Q: What is the target?

A: It is a protein with an interleukin-8-like chemokine domain, and the binder is a nanobody. Every structure and binding effect discussed here is computed rather than measured.

Q: The target sequence is: STAILEANGSYQNCRCMKHTSDFIHPKKYESIEIIPLGGACRTTEIILKLKKGPKVCVNPNAPWMKKVLSNL

The starting nanobody is: QVQLVESGGGLVQPGGSLRLSCAASGFTISDDPMTWVRQAPGKGPEWIAVILPNGRAFRTDSTKGRFTISRDNAKNTLYLQMTSLKPEDTALYYCAKDSDDDPGKYYRGPGTQVTVSS

A model of the two together, with the target as the first chain:
């Protein structure tokens, strides 16, 4: 009865090809799109729509992003 | 080490209700997005609901609002309240989170079977 592990789905239809772990200040966000794991992508995808500039994929495991998600 | 253990599944008639539980250890469930996922025989996984660290929750449209995710941080336990169950809800239900240490991987429990049948 122990958790494990491992992706069972392939990550075949992920929207993010790569992620940044670099901090992006919440003042710059227009919106945050969160696509939960367990569908098209084996991991959660966090896509920031910035007030200025392109959309940015963020590493969901970055400690600063976890803090942002706690303070929404 | 991360552990997730689901319970509360079973056989239920159409129209019935169940509450699934996911007991977590090795991490604090309020620190991560936590997701319920289901997988029916012969189909791919389908996320059902997610709860964010701030407590806000979202759910997939396909269940038409019949399932509600929640958590009890003191018990480190995630819940899925299921109502108005239909045969098409028959699936293995499990909770999941992204791995902190292995990019592109996630943790899930062994799951709890929900079978909706007359």

Where do they meet?

A: The target's site includes its N-terminal tail, the stretch from Ile34 through Gly38 to Thr44, Asn61, and a helix bearing Lys66 and Leu69. Numbering is sequential along each chain, with no antibody scheme. Each design is compared with the template, the best one so far.

Q: In the binder's CDR2, Leu52 rests on target Ile34, and Pro53 on Leu69 and Ser70. Is L52Y/P53E predicted to enhance binding?

A: No, it reduces predicted binding. No reliable pose emerges, so contacts cannot explain the loss or assign it to either mutation.

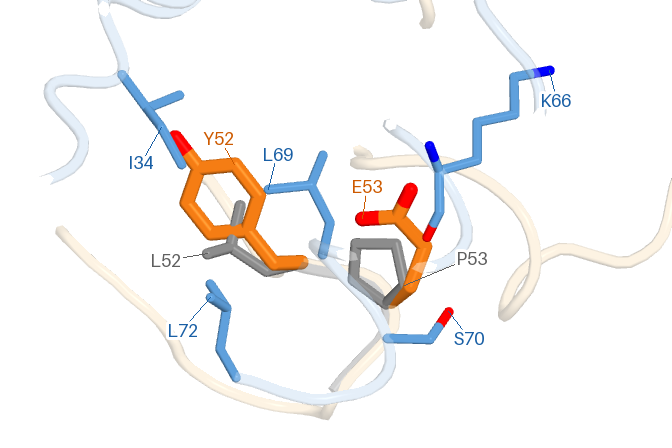
L52Y/P53E laid onto the template's pose near target Ile34, Leu69 and Ser70, with old side chains gray, new ones orange and target residues blue. Here and below, any dashes link polar atoms that lie close in one sampled model; the text goes by what most predictions agree on, which may be fewer bonds.

Q: Pro33 in CDR1 touches target Leu69. Does P33I give better predicted affinity than the template has?

A: Yes, far better, and this becomes the template. Ile33 keeps the Leu69 contact, while binder Lys105 and Tyr106 gain contacts along the target's tail. A larger hydrophobic side chain may suit Leu69, or removing proline may let the loop settle differently.

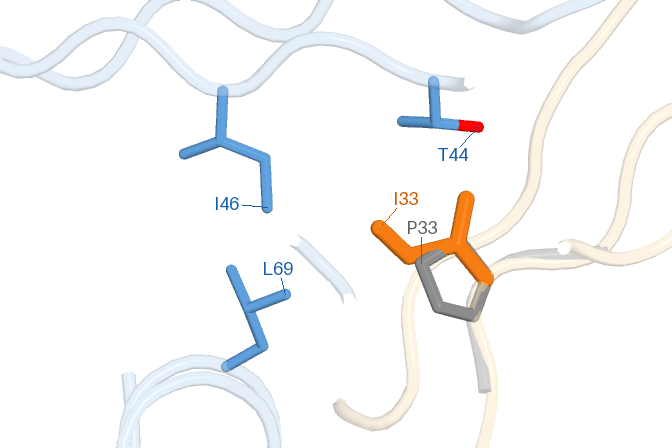
P33I beside target Thr44, Ile46 and Leu69.

Q: Asp98 in CDR3 hydrogen-bonds to both the backbone and side chain of target Thr44. Is the computed effect of D98P enhancing, neutral or detrimental?

A: Strongly detrimental, with no dependable pose. Proline cannot form those side-chain bonds and also constrains the backbone, either of which could account for it.

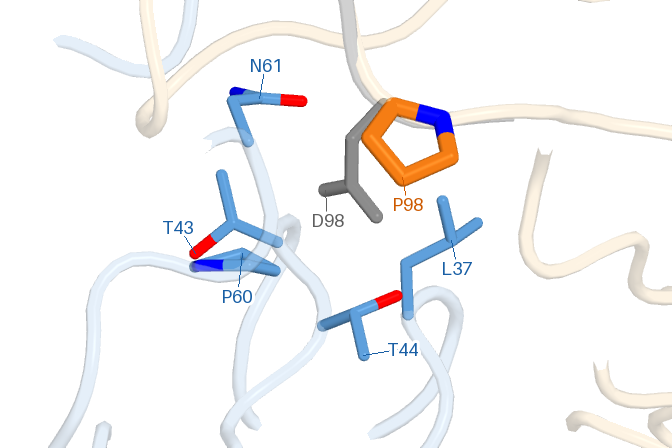
D98P overlaid on the template's pose, near target Thr43, Thr44 and Asn61.

Q: Binder Asn54 shares a backbone hydrogen bond with target Leu69 and touches Ser70, while binder Asp102 only grazes target Leu5. Is N54G/D102Y a predicted upgrade or downgrade?

A: An upgrade, and both mutations enter the template. Gly54 has little contact with the helix, but Tyr102 lies against Leu5, and binder Arg56 reaches target Leu72. An aromatic ring plausibly suits leucine better than a carboxylate does, though neither mutation can be credited alone.

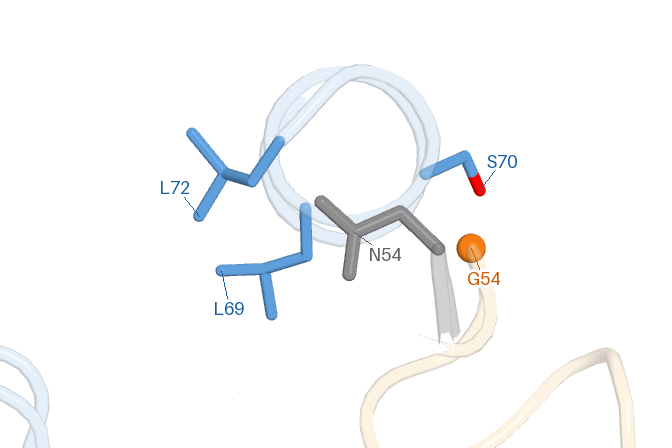
N54G beside target Leu69, Ser70 and Leu72.

Q: Binder Asp32 forms a salt bridge with target Lys66, and binder Ala96 sits against target Leu37. Is D32E/A96L a weaker or stronger partner?

A: Much weaker, the prediction suggests. Both contacts survive, but framework Trp47 loses its backbone hydrogen bond to target Gly38. The longer side chains may push that loop off the framework.

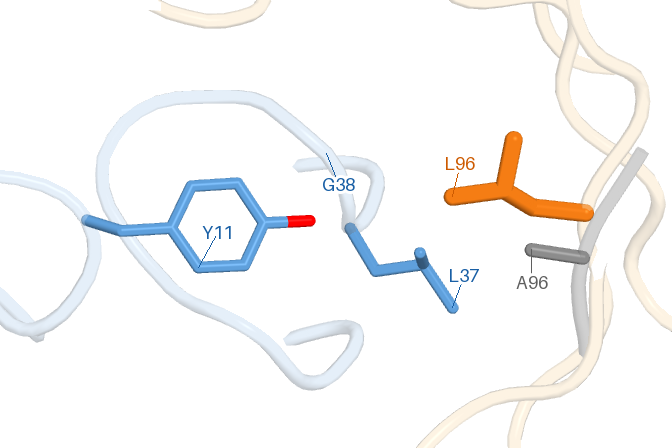
A96L with target Tyr11, Leu37 and Gly38.

Q: The binder's Ile33 and Val50 touch target Leu69 and Pro36, respectively. Does I33V/V50W enhance binding?

A: No, predicted binding falls sharply, and the binder's placement is uncertain. Tryptophan may be too bulky beside Pro36, but trimming Ile33 could also contribute.

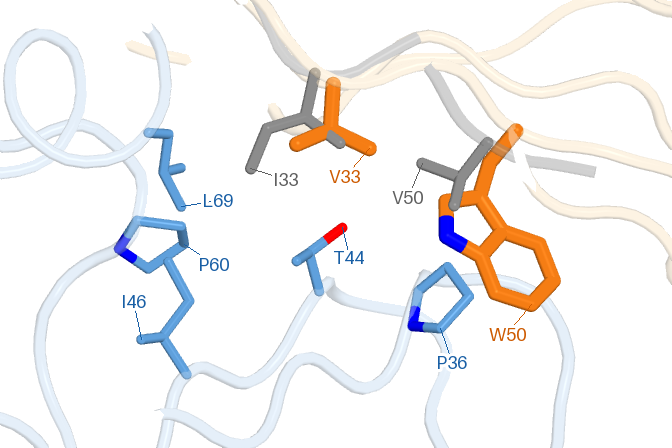
I33V/V50W with target Pro36, Ile46 and Leu69.

Q: L52F/D98G replaces the binder's leucine on target Ile34 and its aspartate bonded to Thr44. Does it give better affinity than the template has?

A: No, far poorer modelled affinity. Phe52 touches Ile34 and target Leu69, but Gly98 loses the Thr44 bonds, and binder Pro53 and Ala96 leave Leu69 and Leu37, respectively. The missing bonds are a likely cause, although phenylalanine may share the blame.

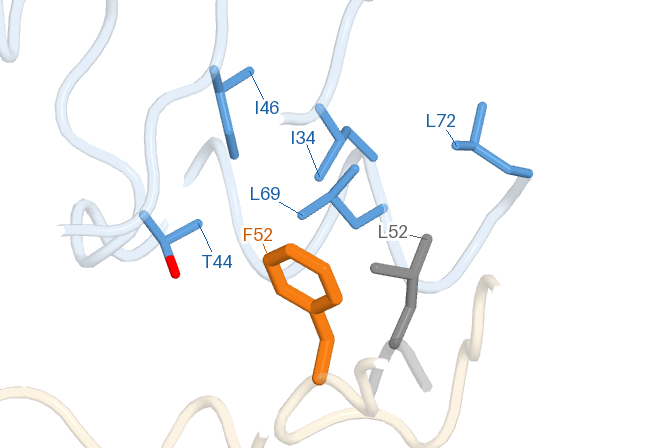
L52F among target Ile34, Leu69 and Leu72.

Q: D98N turns that same Thr44-bonded aspartate into an amide. How would you classify its effect on affinity?

A: Neutral in the prediction, so the template keeps Asp98. Asn98 still bonds to the Thr44 backbone and touches target Thr43. This suggests that the bond to the backbone matters more than the negative charge.

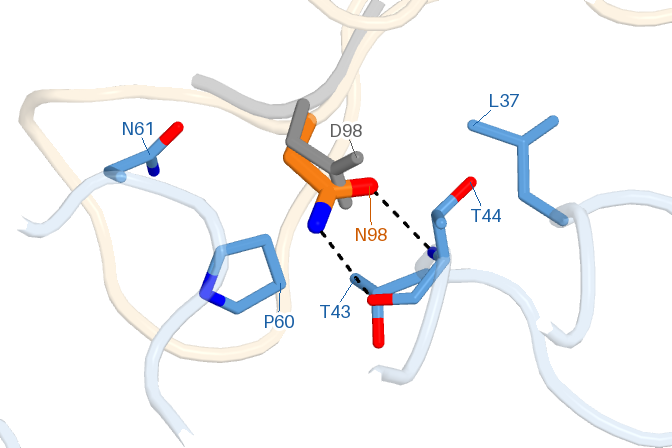
D98N near target Thr43, Thr44 and Asn61.

Q: Tyr107 in CDR3 leans on target Leu5. For binding, is Y107F an upgrade or a downgrade?

A: Neither; it is a predicted sideways move and is not kept. Phe107 makes the same contact, so the hydroxyl seems dispensable.

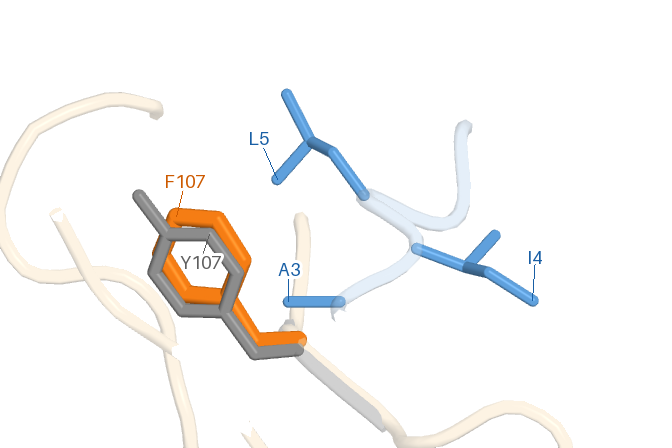
Y107F beside target Ala3, Ile4 and Leu5.

Q: Binder Pro53 meets target Leu69 and Ser70, and binder Lys105 meets target Leu5 and Ala7. Is P53F/K105M a weaker or stronger partner?

A: Far weaker, as modelled. Phe53 adds target Lys66 and Met105 adds Glu6, but the binder loses Asp32's salt bridge, Ile33's contact with Leu69 and Ser99's bond to target Asn61. Perhaps the ring displaces the binder from the helix, though the two mutations are not separated.

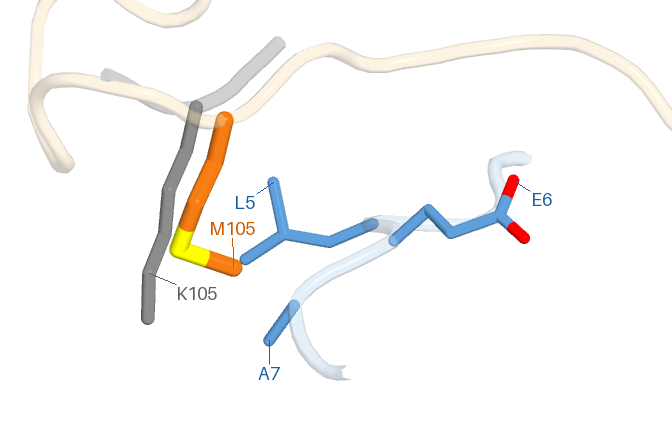
K105M beside target Leu5, Glu6 and Ala7.

Q: The binder's Leu52 and Ala96 lie against target Ile34 and Leu37. Does L52I/A96I enhance binding?

A: No, it greatly reduces computed binding. Both contacts persist and Ile52 adds target Leu69, yet binder Tyr102 and Lys105 lose contacts with the tail. Side chains that branch close to the backbone may fit poorly here and shift CDR3.

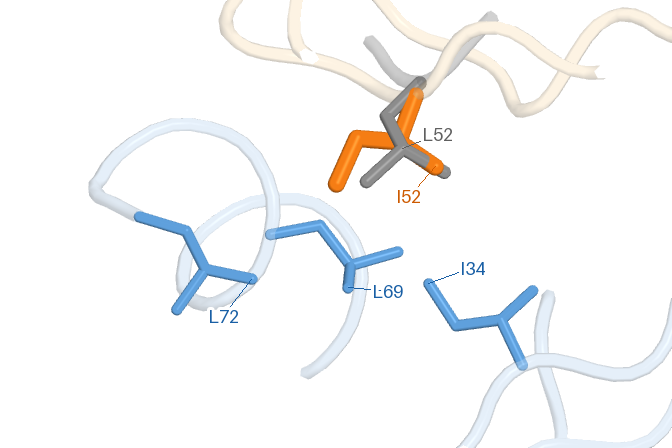
L52I among target Ile34, Leu69 and Leu72.

Q: Binder Lys105 runs along target Leu5 and Ala7. Does K105Y improve on the template's affinity?

A: No, predicted affinity is about equal, and lysine stays. Tyr105 touches both residues plus Glu6 between them, so a positive charge appears unnecessary here.

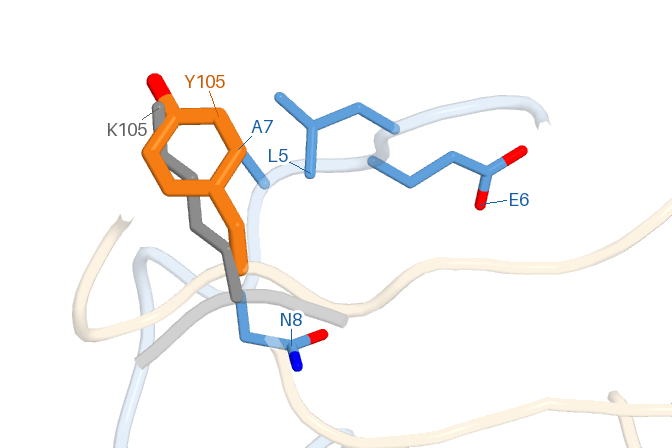
K105Y along target Leu5, Glu6, Ala7 and Asn8.

Q: Binder Leu52 contacts target Ile34, and binder Tyr107 contacts target Leu5. Is L52D/Y107F enhancing, neutral or detrimental?

A: Highly detrimental to predicted affinity. Phe107 holds Leu5, but Asp52 hardly reaches Ile34, and new contacts from binder Ile33 and Thr35 do not compensate. Since Y107F alone is neutral, L52D is the likely cause, putting a charge against a hydrophobic patch.

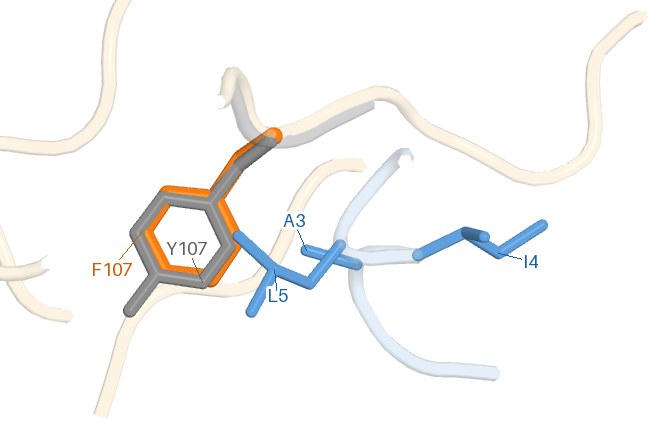
Y107F near target Ala3, Ile4 and Leu5.

Q: Val50 in CDR2 sits on target Pro36. Is V50Y an upgrade or a downgrade?

A: A predicted downgrade. Tyr50 keeps Pro36, touches target Ile34 and hydrogen-bonds to its backbone, so the contacts do not explain the loss. Accommodating the large ring may carry a cost.

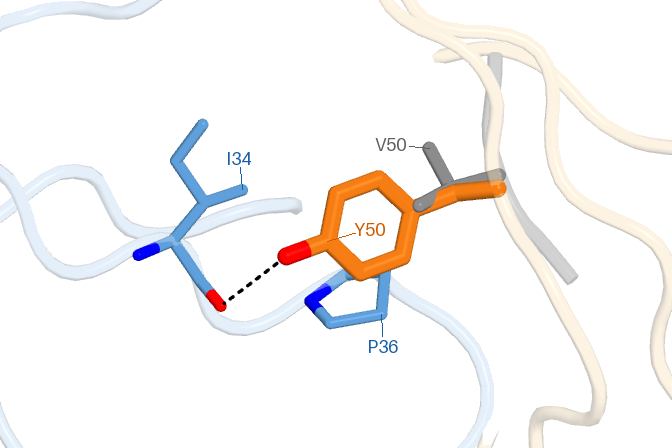
V50Y with target Ile34 and Pro36.

Q: Binder Gly54 skims target Leu69 and Ser70, while binder Lys105 touches target Leu5 and Ala7. Is G54N/K105E a weaker or stronger partner?

A: Weaker, by the prediction. Asn54 regains its backbone bond to Leu69, but binder Arg56 leaves target Leu72, and Glu105 makes no lasting contact. Repulsion from target Glu6 is plausible, though the reversion at 54 may also count.

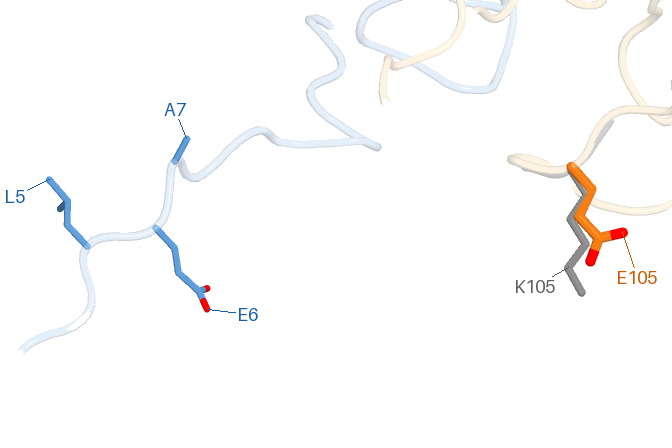
K105E near target Leu5, Glu6 and Ala7.

Q: Ser99 in CDR3 hydrogen-bonds through its backbone to target Asn61. Does S99G enhance binding?

A: Yes, it enhances predicted binding and joins the template. Gly99 keeps that bond, binder Tyr102 trades target Leu5 for packing and a hydrogen bond with His19, and the backbone of binder Asp31 bonds to target Lys66. Binder Asp100 loses its salt bridge to Lys66, and Lys105 its contact with Ala7. Glycine's flexibility probably lets CDR3 rearrange.

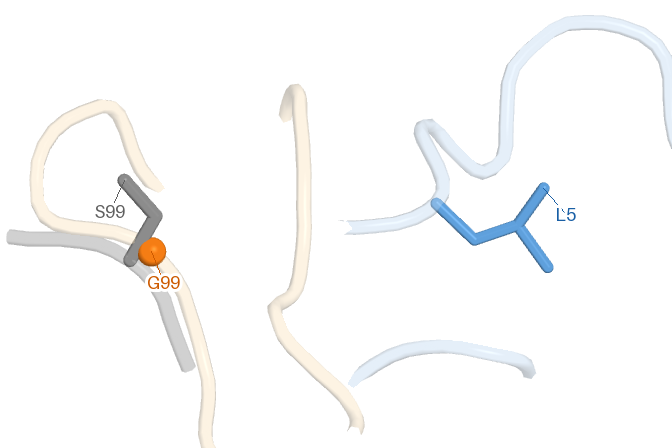
S99G with target Leu5.

Q: Binder Gly54 only brushes target Leu69 and Ser70. Does G54S give better affinity than this template has?

A: No, computed affinity is about equal, so glycine stays. Ser54 hydrogen-bonds to the backbones of target Leu69 and Leu72, but the pose shifts and binder Asp31 loses its bond to Lys66. The gains and losses may cancel.

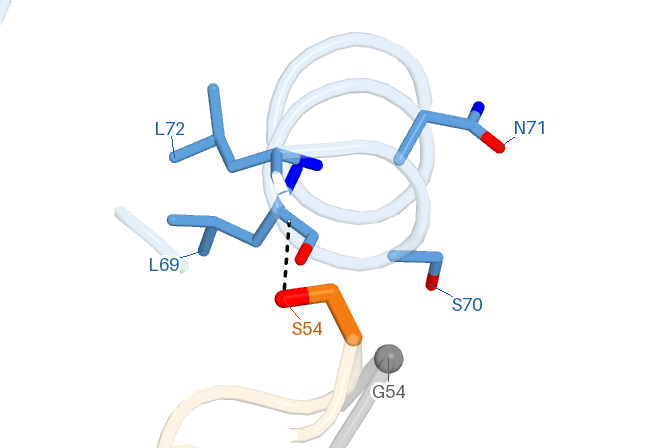
G54S beside target Leu69, Ser70, Asn71 and Leu72.

Q: Asp31 in CDR1 makes that backbone bond to target Lys66. How would you classify D31S?

A: Neutral for predicted affinity, and it is not carried forward. Ser31 scarcely meets Lys66, while binder Gly54 gains a backbone bond to target Leu69 and binder Lys105 regains target Ala7, possibly offsetting the loss.

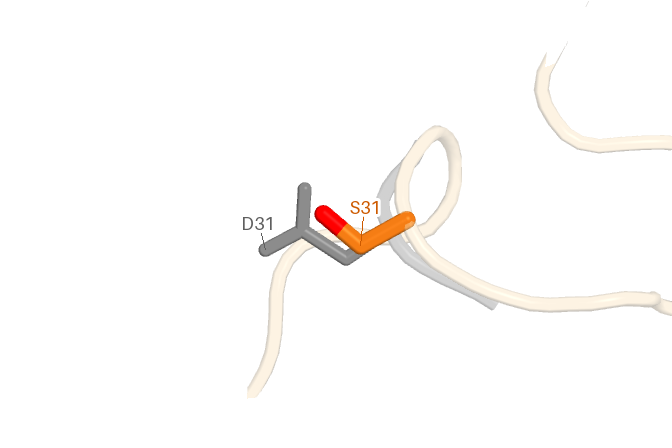
D31S, with no target residue close enough to be drawn.

Q: Which design comes out best overall?

A: The one carrying P33I/N54G/S99G/D102Y, predicted to bind far better than the start, with a confidently modelled interface. Its sequence is: QVQLVESGGGLVQPGGSLRLSCAASGFTISDDIMTWVRQAPGKGPEWIAVILPGGRAFRTDSTKGRFTISRDNAKNTLYLQMTSLKPEDTALYYCAKDGDDYPGKYYRGPGTQVTVSS

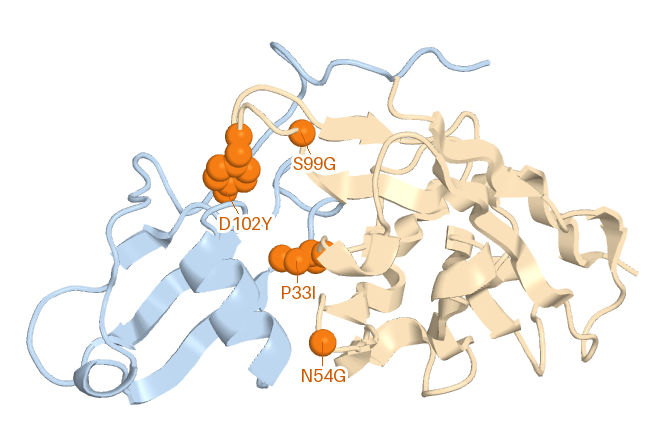
The whole final complex, with the target pale blue, the binder pale orange and side chains that differ from the start as orange spheres.

Q: What does this target want from a binder?

A: The predictions favor medium-sized hydrophobic side chains on its nonpolar surface: binder Ile33 and Pro53 on target Leu69, Leu52 on Ile34, and Val50 on Pro36. Small Ala96 accommodates target Leu37, while framework Glu46 and Trp47 pair backbones with target Gly38.

Among polar contacts, they favor aspartate or asparagine at binder position 98 to bond with target Thr44, and the best design retains Asp32 opposite target Lys66. Glycine is preferred to serine at 99, with binder Tyr102 then lying against target His19, Thr44 and Pro60. Other binder positions are more forgiving, accepting serine at 31 or 54, tyrosine at 105 and phenylalanine at 107.

The predictions argue against proline at 98, aspartate at 52 and large aromatics at 50. Larger residues at 53 or 96, other replacements at 52, glycine at 98 and glutamate at 105 are also suspect, though they appear only in paired mutations. Extra contacts at a mutated position do not guarantee better predicted binding, especially when the rest of the interface gives way to make room.